# Side-chain replacements in a nanobody modelled against an acyl carrier protein

## The starting interface

The target was an acyl carrier protein from Actinomycetes, and the binder was a 115-residue nanobody (VHH). All structures were computed, and the effect of each replacement was inferred from those models rather than measured.

Target sequence: MSVPVRPQHEAHLEVTVSIPDIDVPLRDDIRAVVADILEIDAADIGWTTGFRGEHGADSLTAIEILSALERRFGITIDQDLLSTMTDLSNTYAVIVEAVGKR

Starting design: QVQLQESGGGLVQAGGSLRLSCAVSGIIVRNGNMYWYRQAPGKQRELVAIITERGITSYADSAKGRFTISRDNTKNTVYLQMDNLKPEDTAVYYCNARHGGERYWGQGTQVTVSS

Predicted starting complex, target first:
């Protein structure tokens, strides 16, 4: 569903509407996977709030998150990227890149 | 039916080594994550080591450099090699699997480290 573009012509319709840069269904899937591993409600995870500092994740939890995401999306995540997967925003970027390459 | 059976525990003097085994049936070890947990008397169960489906390993700080998780996919078995054991390592050690969205637990094996 797209949304409105203001035509100098009228009307109708269409409208080239920029979709957000964020793939919302993908973002929501990632949030759900992480929330399951952290054993908290998905709504309680801020997109830039650190897993370690705010949600109590340790290094073993980080590996669980990486593994769960690999299984959910059928991808392989370079484990050198683990140190960058510190919150949902950084994790989303890693997943988008990995999904695009498969 | 999924079964995880730990073995290899026992009494050992500090500084010694033990190798725990977890024989698995009903699931294929290679197809999911495998874990070692431990629970000391009066303490909560803690995760000690993980080996992921594709073979990435990680350890609790208390175990790093002394413990090694591994698996033998032809025997469908997971191991925990424990070196330089300390009295603080005294606990019941549990094998755990996460496969297909389910978690499976073994019955545990006692490790006792005397000073």
């Amino acid at each position: 569903m797209s949304v409105p573009v203001r035509p100098q012509h009228e009307a109708h319709l269409e409208v080239t509407v920029s979709i957000p840069d964020i793939d919302v269904p993908l973002r929501d899937d990632i949030r759900a996977v992480v929330a399951d591993i952290l054993e908290i409600d998905a709504a309680d995870i801020g997109w830039t709030t650190g897993f370690r500092g705010e949600h109590g994740a340790d290094s073993l939890t980080a590996i669980e998150i990486l593994s769960a995401l690999e299984r959910r999306f059928g991808i392989t995540i370079d484990q050198d990227l683990l140190s960058t997967m510190t919150d949902l925003s950084n994790t989303y970027a890693v997943i988008v890149e990995a999904v695009g390459k498969r | 039916q999924v079964q995880l059976q730990e073995s290899g525990g026992g009494l050992v003097q500090a500084g010694g080594s033990l190798r725990l085994s977890c024989a698995v049936s009903g699931i294929i070890v290679r197809n999911g994550n495998m874990y070692w947990y431990r629970q000391a008397p009066g303490k909560q169960r803690e995760l000690v080591a993980i080996i992921t489906e594709r073979g990435i390993t990680s350890y609790a700080d208390s175990a790093k450099g002394r413990f090694t998780i591994s698996r033998d996919n032809t025997k469908n078995t997971v191991y925990l090699q424990m070196d330089n054991l300390k009295p603080e390592d005294t606990a019941v050690y549990y094998c755990n699997a996460r496969h297909g969205g389910e978690r499976y637990w073994g019955q545990g094996t006692q490790v006792t480290v005397s000073s």

Residues are numbered sequentially along each chain, not by an antibody scheme. The nanobody sat mainly against a helical stretch of the target running from Leu60 to Arg71. In CDR1, Asn33 and Tyr35 hydrogen-bonded to target Ser67 and Glu64, respectively. Framework Leu47 lay against target Leu60, while Ile50, Ile56 and Ser58 of CDR2 gathered around target Ile63. Further along CDR2, Thr52 rested on target Ser67 and Arg54 reached target Glu70. In CDR3, Arg98 and Arg103 formed salt bridges with target Glu64, and Arg98 also paired with target Asp36.

## CDR2 and the neighbouring CDR1 residues

The first mutant, E53P, replaced a CDR2 glutamate that had no stable contact with the target. The replacement was predicted to impair binding, and no reliable pose was obtained. Proline restricts the backbone and may have disturbed the loop in this sequence, but no contacts were available to confirm that.

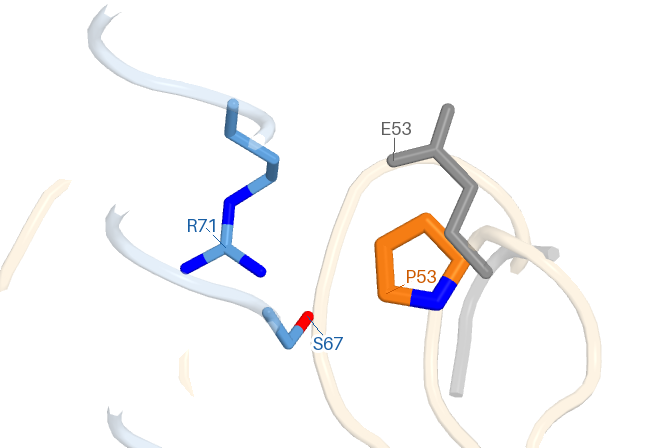
E53P near target Ser67 and Arg71, with the old side chain in gray, the new one in orange and target residues in blue. Only one of the repeated predictions is pictured each time, with dashes for its possible hydrogen bonds; only those that persist from model to model count as bonds in the text.

S58G removed a CDR2 side chain that lay against target Ile63. The predicted result was a large gain over the starting design, and this mutant became the best design so far. Gly58 only grazed target Leu60 and Ile63. Its small size or flexibility may have let the surrounding residues settle differently, although the contacts alone did not account for the gain.

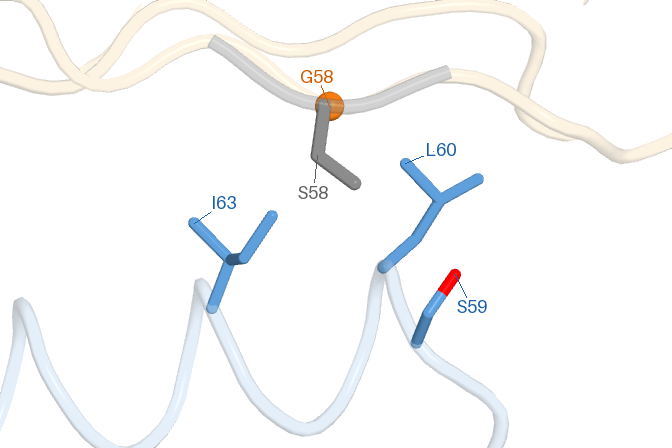
S58G near target Ser59, Leu60 and Ile63.

Y35M replaced the CDR1 tyrosine that lay against target Glu64 and hydrogen-bonded to it. Relative to the best design so far, the mutant was expected to bind about the same, and it was not kept. Met35 made only slight contact with Glu64, suggesting that the hydrogen bond was dispensable. Elsewhere, binder Arg98 gained contact with target Ile37, and binder Arg54 lost contact with target Thr76.

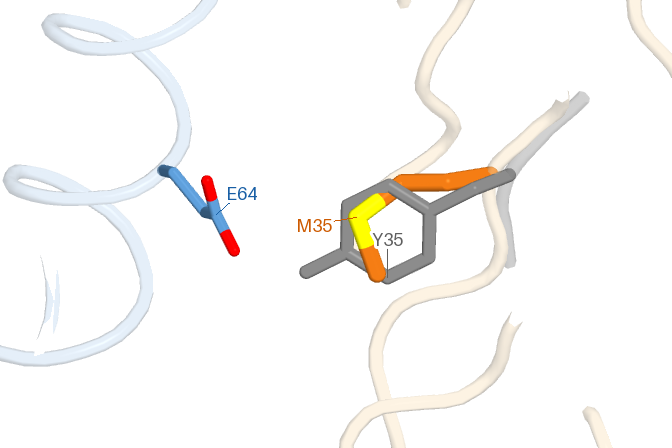
Y35M near target Glu64.

The next mutant combined V29I, I56L and G58S. Val29 in CDR1 had no stable target contact, Ile56 rested on target Gln79, and Gly58 skimmed target Leu60 and Ile63. Predicted affinity hardly moved, and the set was not adopted. Ile29 still made no stable contact, while Leu56 touched both Ile63 and Gln79. Ser58 met Leu60 and Ile63 and hydrogen-bonded to target Ser59, as did the backbone of binder Tyr59. Serine at 58 was thus compatible with an equally good model when accompanied by these replacements.

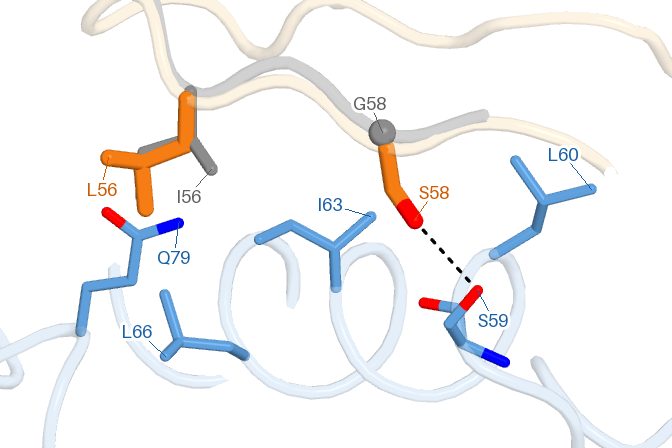
I56L and G58S near target Ser59, Leu60, Ile63, Leu66 and Gln79.

Y35N, I50Y and T57M were made together. Tyr35 had bonded to target Glu64, Ile50 had lain across target Ile63 and Glu64, and Thr57 in CDR2 had brushed Ile63. The combination was predicted to impair binding severely, and it gave no dependable pose. A bulky ring at the central position 50 may have crowded the helix, but the three effects could not be separated.

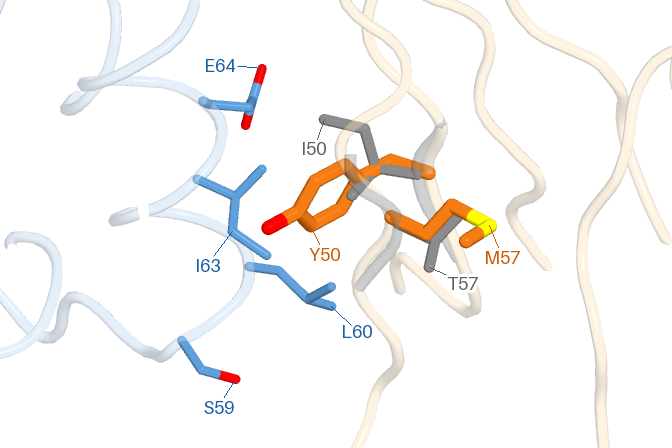
I50Y and T57M, laid onto the earlier design's pose, near target Ser59, Leu60, Ile63 and Glu64.

## The surface from target Glu64 to Arg71

E53W replaced a glutamate that, in the best design so far, formed a salt bridge with target Arg71. The modelled result was a loss of binding. Trp53 lay against target Glu70 instead, and the ring apparently did not compensate for the missing charge pair at this polar site.

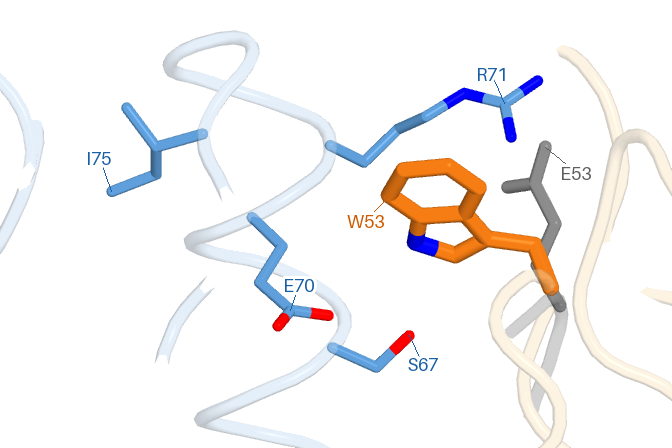
E53W near target Ser67, Glu70, Arg71 and Ile75.

The following mutant carried N33D, E53P and Y59I. Asn33 had hydrogen-bonded to target Ser67, Glu53 had paired with target Arg71, and binder Tyr59 in CDR2 had lightly touched target Ser59 and Leu60. The mutant was predicted to bind better than the best design so far, and all three replacements were carried forward.

Asp33 kept the bond to Ser67 and took over the salt bridge with Arg71, although the backbone of binder Asn31 lost its hydrogen bond to that arginine. Pro53 brushed Ser67 and Arg71, and Ile59 remained peripheral. Supplying the negative charge from position 33 may explain why proline was now acceptable, but no replacement could be credited alone.

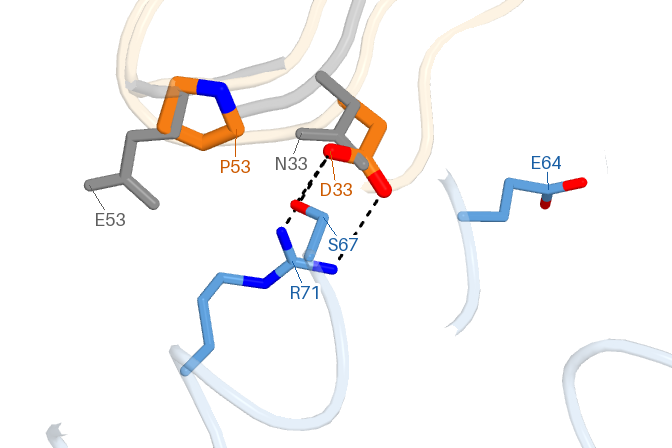
N33D and E53P near target Glu64, Ser67 and Arg71.

Y35M was then made in this background, where Tyr35 still lay against and bonded to target Glu64. Predicted affinity moved upward, and the mutant became the best design so far. Met35 rested against Glu64, while binder Ile50 gained contact with target Leu60 and binder Pro53 settled on target Arg71. Binder Asp33 also came near the like-charged Glu64. The flexible methionine may have allowed a closer fit, a benefit that evidently depended on context, since the same replacement had been neutral earlier.

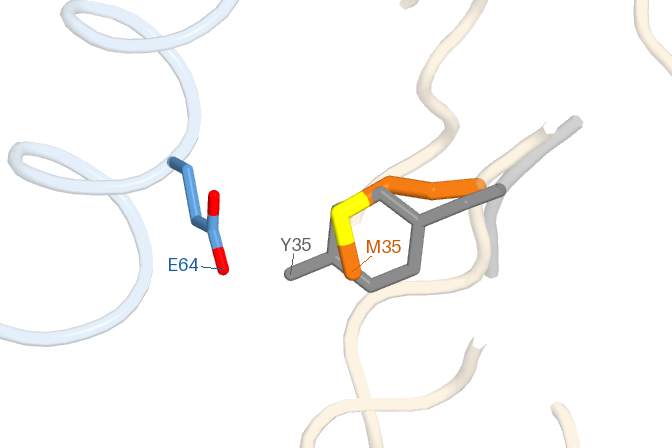
Y35M near target Glu64.

## The binder's arginines and the contacts near target Leu60

R54H replaced the arginine that paired with target Glu70, lay on target Thr76 and hydrogen-bonded to the backbone of target Ile77. It was expected to weaken binding greatly. His54 only skimmed Glu70 and Thr76, and binder Ile50 lost contact with target Leu60. A new salt bridge between binder Arg98 and target Glu64 did not make up the difference. Histidine, shorter and largely uncharged, presumably could not bridge the helix and adjacent loop as arginine had.

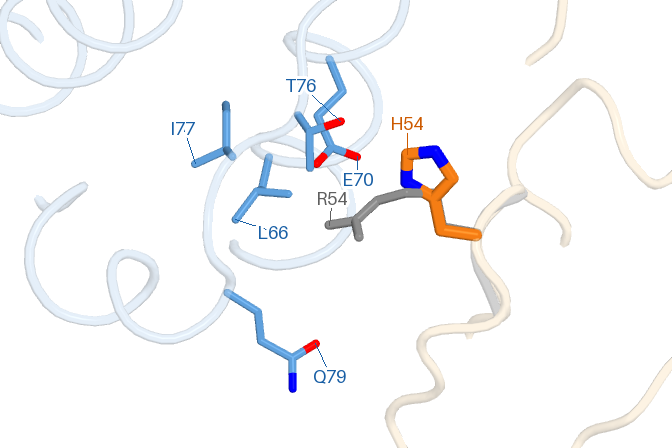
R54H near target Leu66, Glu70, Thr76, Ile77 and Gln79.

M35Y, I59Y and R98K were combined next. Met35 had rested on target Glu64, and Ile59 had grazed target Leu60. Arg98 had paired with target Asp36 and lain on target Ile37, close to the like-charged target Arg71. The predicted result was a loss relative to the best design so far. Tyr35 regained its hydrogen bond, Tyr59 stayed marginal, and Lys98 kept the Asp36 salt bridge without the Ile37 contact. Binder Pro53 no longer rested on Arg71. Undoing the helpful Y35M may have contributed, so lysine could not be singled out.

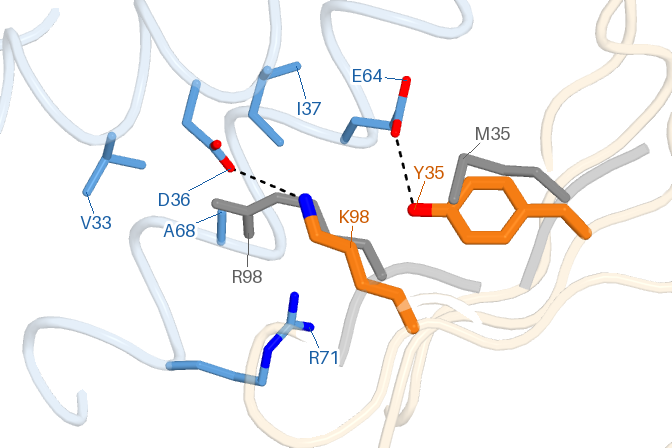
R98K and M35Y near target Val33, Asp36, Ile37, Glu64, Ala68 and Arg71.

I59W enlarged the binder residue that lightly touched target Leu60. Relative to the best design so far, the mutant was predicted to bind worse. Trp59 made the same slight contact, so its bulk brought no new packing, and the contacts left the loss unexplained.

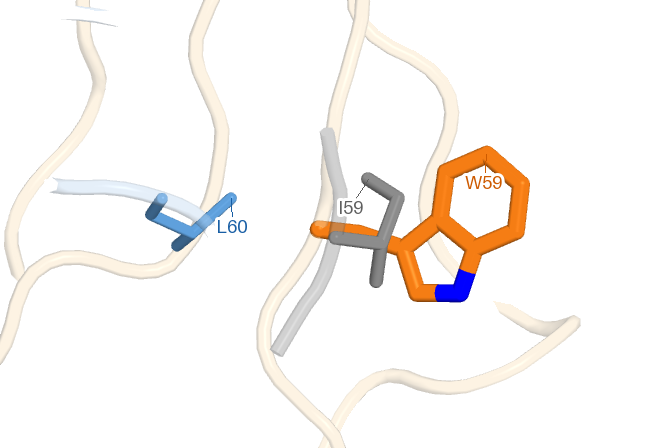
I59W near target Leu60.

I59V shortened that same isoleucine at the margin of target Leu60. Modelled affinity was essentially unchanged, and Ile59 was retained. Val59 still brushed Leu60, although binder Ile50 lost its contact there. Either branched aliphatic side chain seemed adequate at this edge.

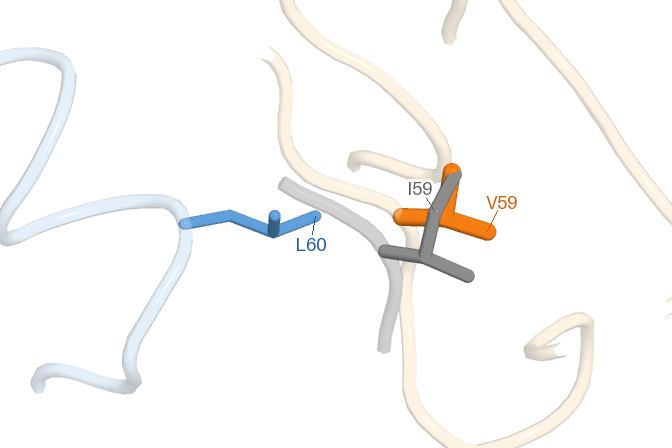
I59V near target Leu60.

## Contacts along the helix and its flanks

T52G, R54P and G58E all lay in CDR2. Thr52 had rested on target Ser67, Arg54 had engaged target Glu70, Thr76 and Ile77, and Gly58 had skimmed target Leu60 and Ile63. The set caused a large drop in predicted binding, and no reliable pose emerged. Losing Arg54 was a plausible cause, but altered loop geometry or a new charge beside hydrophobic residues could also have contributed.

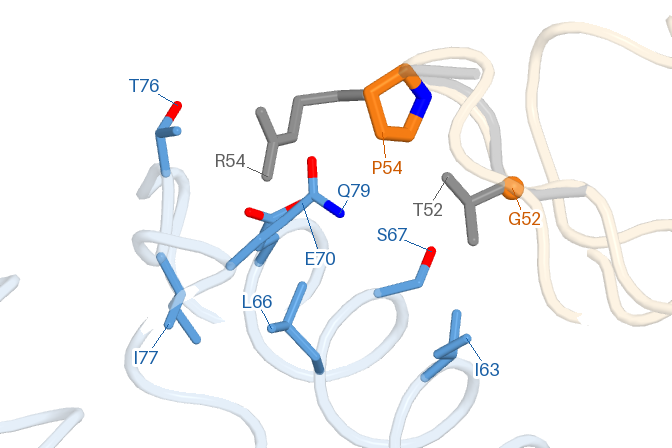
R54P and T52G, laid onto the earlier design's pose, near target Ile63, Leu66, Ser67, Glu70, Thr76, Ile77 and Gln79.

R98D reversed the charge of the CDR3 residue that paired with target Asp36 and lay on target Ile37. The computed result was a loss of binding. Asp98 made neither contact and sat near target Glu64, where it was probably repelled. Binder Ile50 and Pro53 also lost their contacts with target Leu60 and Arg71, respectively.

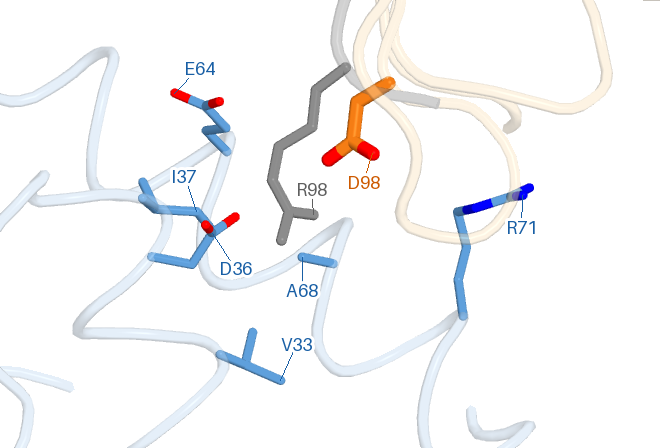
R98D near target Val33, Asp36, Ile37, Glu64, Ala68 and Arg71.

Another mutant combined M35K, I50K and R103G. Met35 had lain on target Glu64, Ile50 had covered target Leu60, Ile63 and Glu64, and Arg103 had formed a salt bridge with Glu64. The mutant was expected to bind far worse than the best design so far, and it could not be placed with confidence. Burying lysines at packing positions while deleting a salt bridge may have been too costly despite the nearby acid, though the individual effects were unresolved.

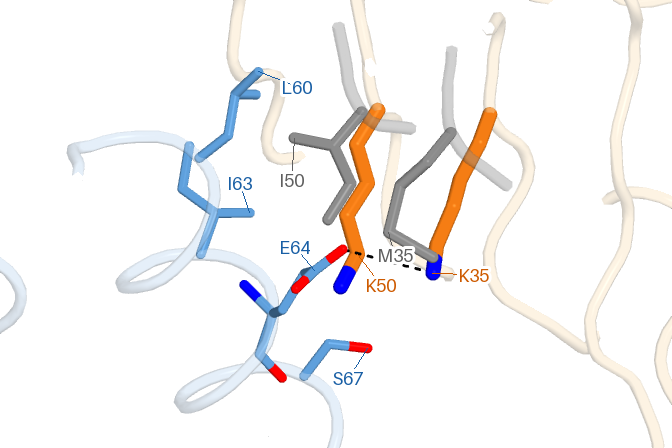
I50K and M35K, laid onto the earlier design's pose, near target Leu60, Ile63, Glu64 and Ser67.

R54M put a long, uncharged side chain in place of the arginine that engaged target Glu70, Thr76 and the Ile77 backbone. Predicted affinity fell sharply. Met54 made only glancing contact with Glu70 and Thr76, while binder Ile50 and Ile56 lost their contacts with target Leu60 and Ile63, respectively. Together with R54H, this suggested that the site needed arginine's charge and hydrogen-bond donors as well as its reach.

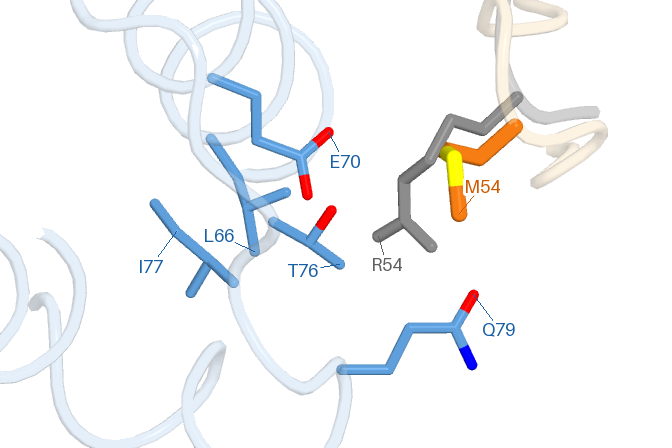
R54M near target Leu66, Glu70, Thr76, Ile77 and Gln79.

## The resulting interface

The best design overall carried N33D, Y35M, E53P, S58G and Y59I. Its interface was modelled with confidence, and it was predicted to bind far better than the starting design.

Final design: QVQLQESGGGLVQAGGSLRLSCAVSGIIVRNGDMMWYRQAPGKQRELVAIITPRGITGIADSAKGRFTISRDNTKNTVYLQMDNLKPEDTAVYYCNARHGGERYWGQGTQVTVSS

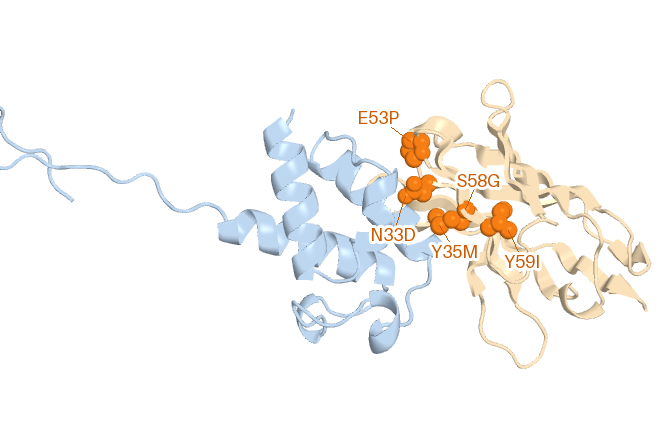
The whole final complex, with the target in pale blue, the binder in pale orange and side chains that differ from the start as orange spheres.

The predictions favored a hydrophobic centre bordered by complementary charges. Binder Leu47, Ile50 and Ile56 covered target Leu60 and Ile63, with Thr52 on target Ser67 and a flexible Met35 against target Glu64. Arg54 was the clearest requirement, tying target Glu70 to the Ile77 backbone. A positive side chain at 98 suited target Asp36, Arg103 paired with Glu64, and an acid at 33, accompanied by Pro53, met target Arg71. Glycine at 58 gave the largest gain, though serine was tolerated in one combination, and isoleucine or valine sufficed at 59.

The models disfavored replacing Arg54, an acid at 98, and tryptophan at 53 or 59. Combinations that put tyrosine or lysine at 50 also fared very poorly. Proline at 53 and methionine at 35 were favored only in the company of other replacements.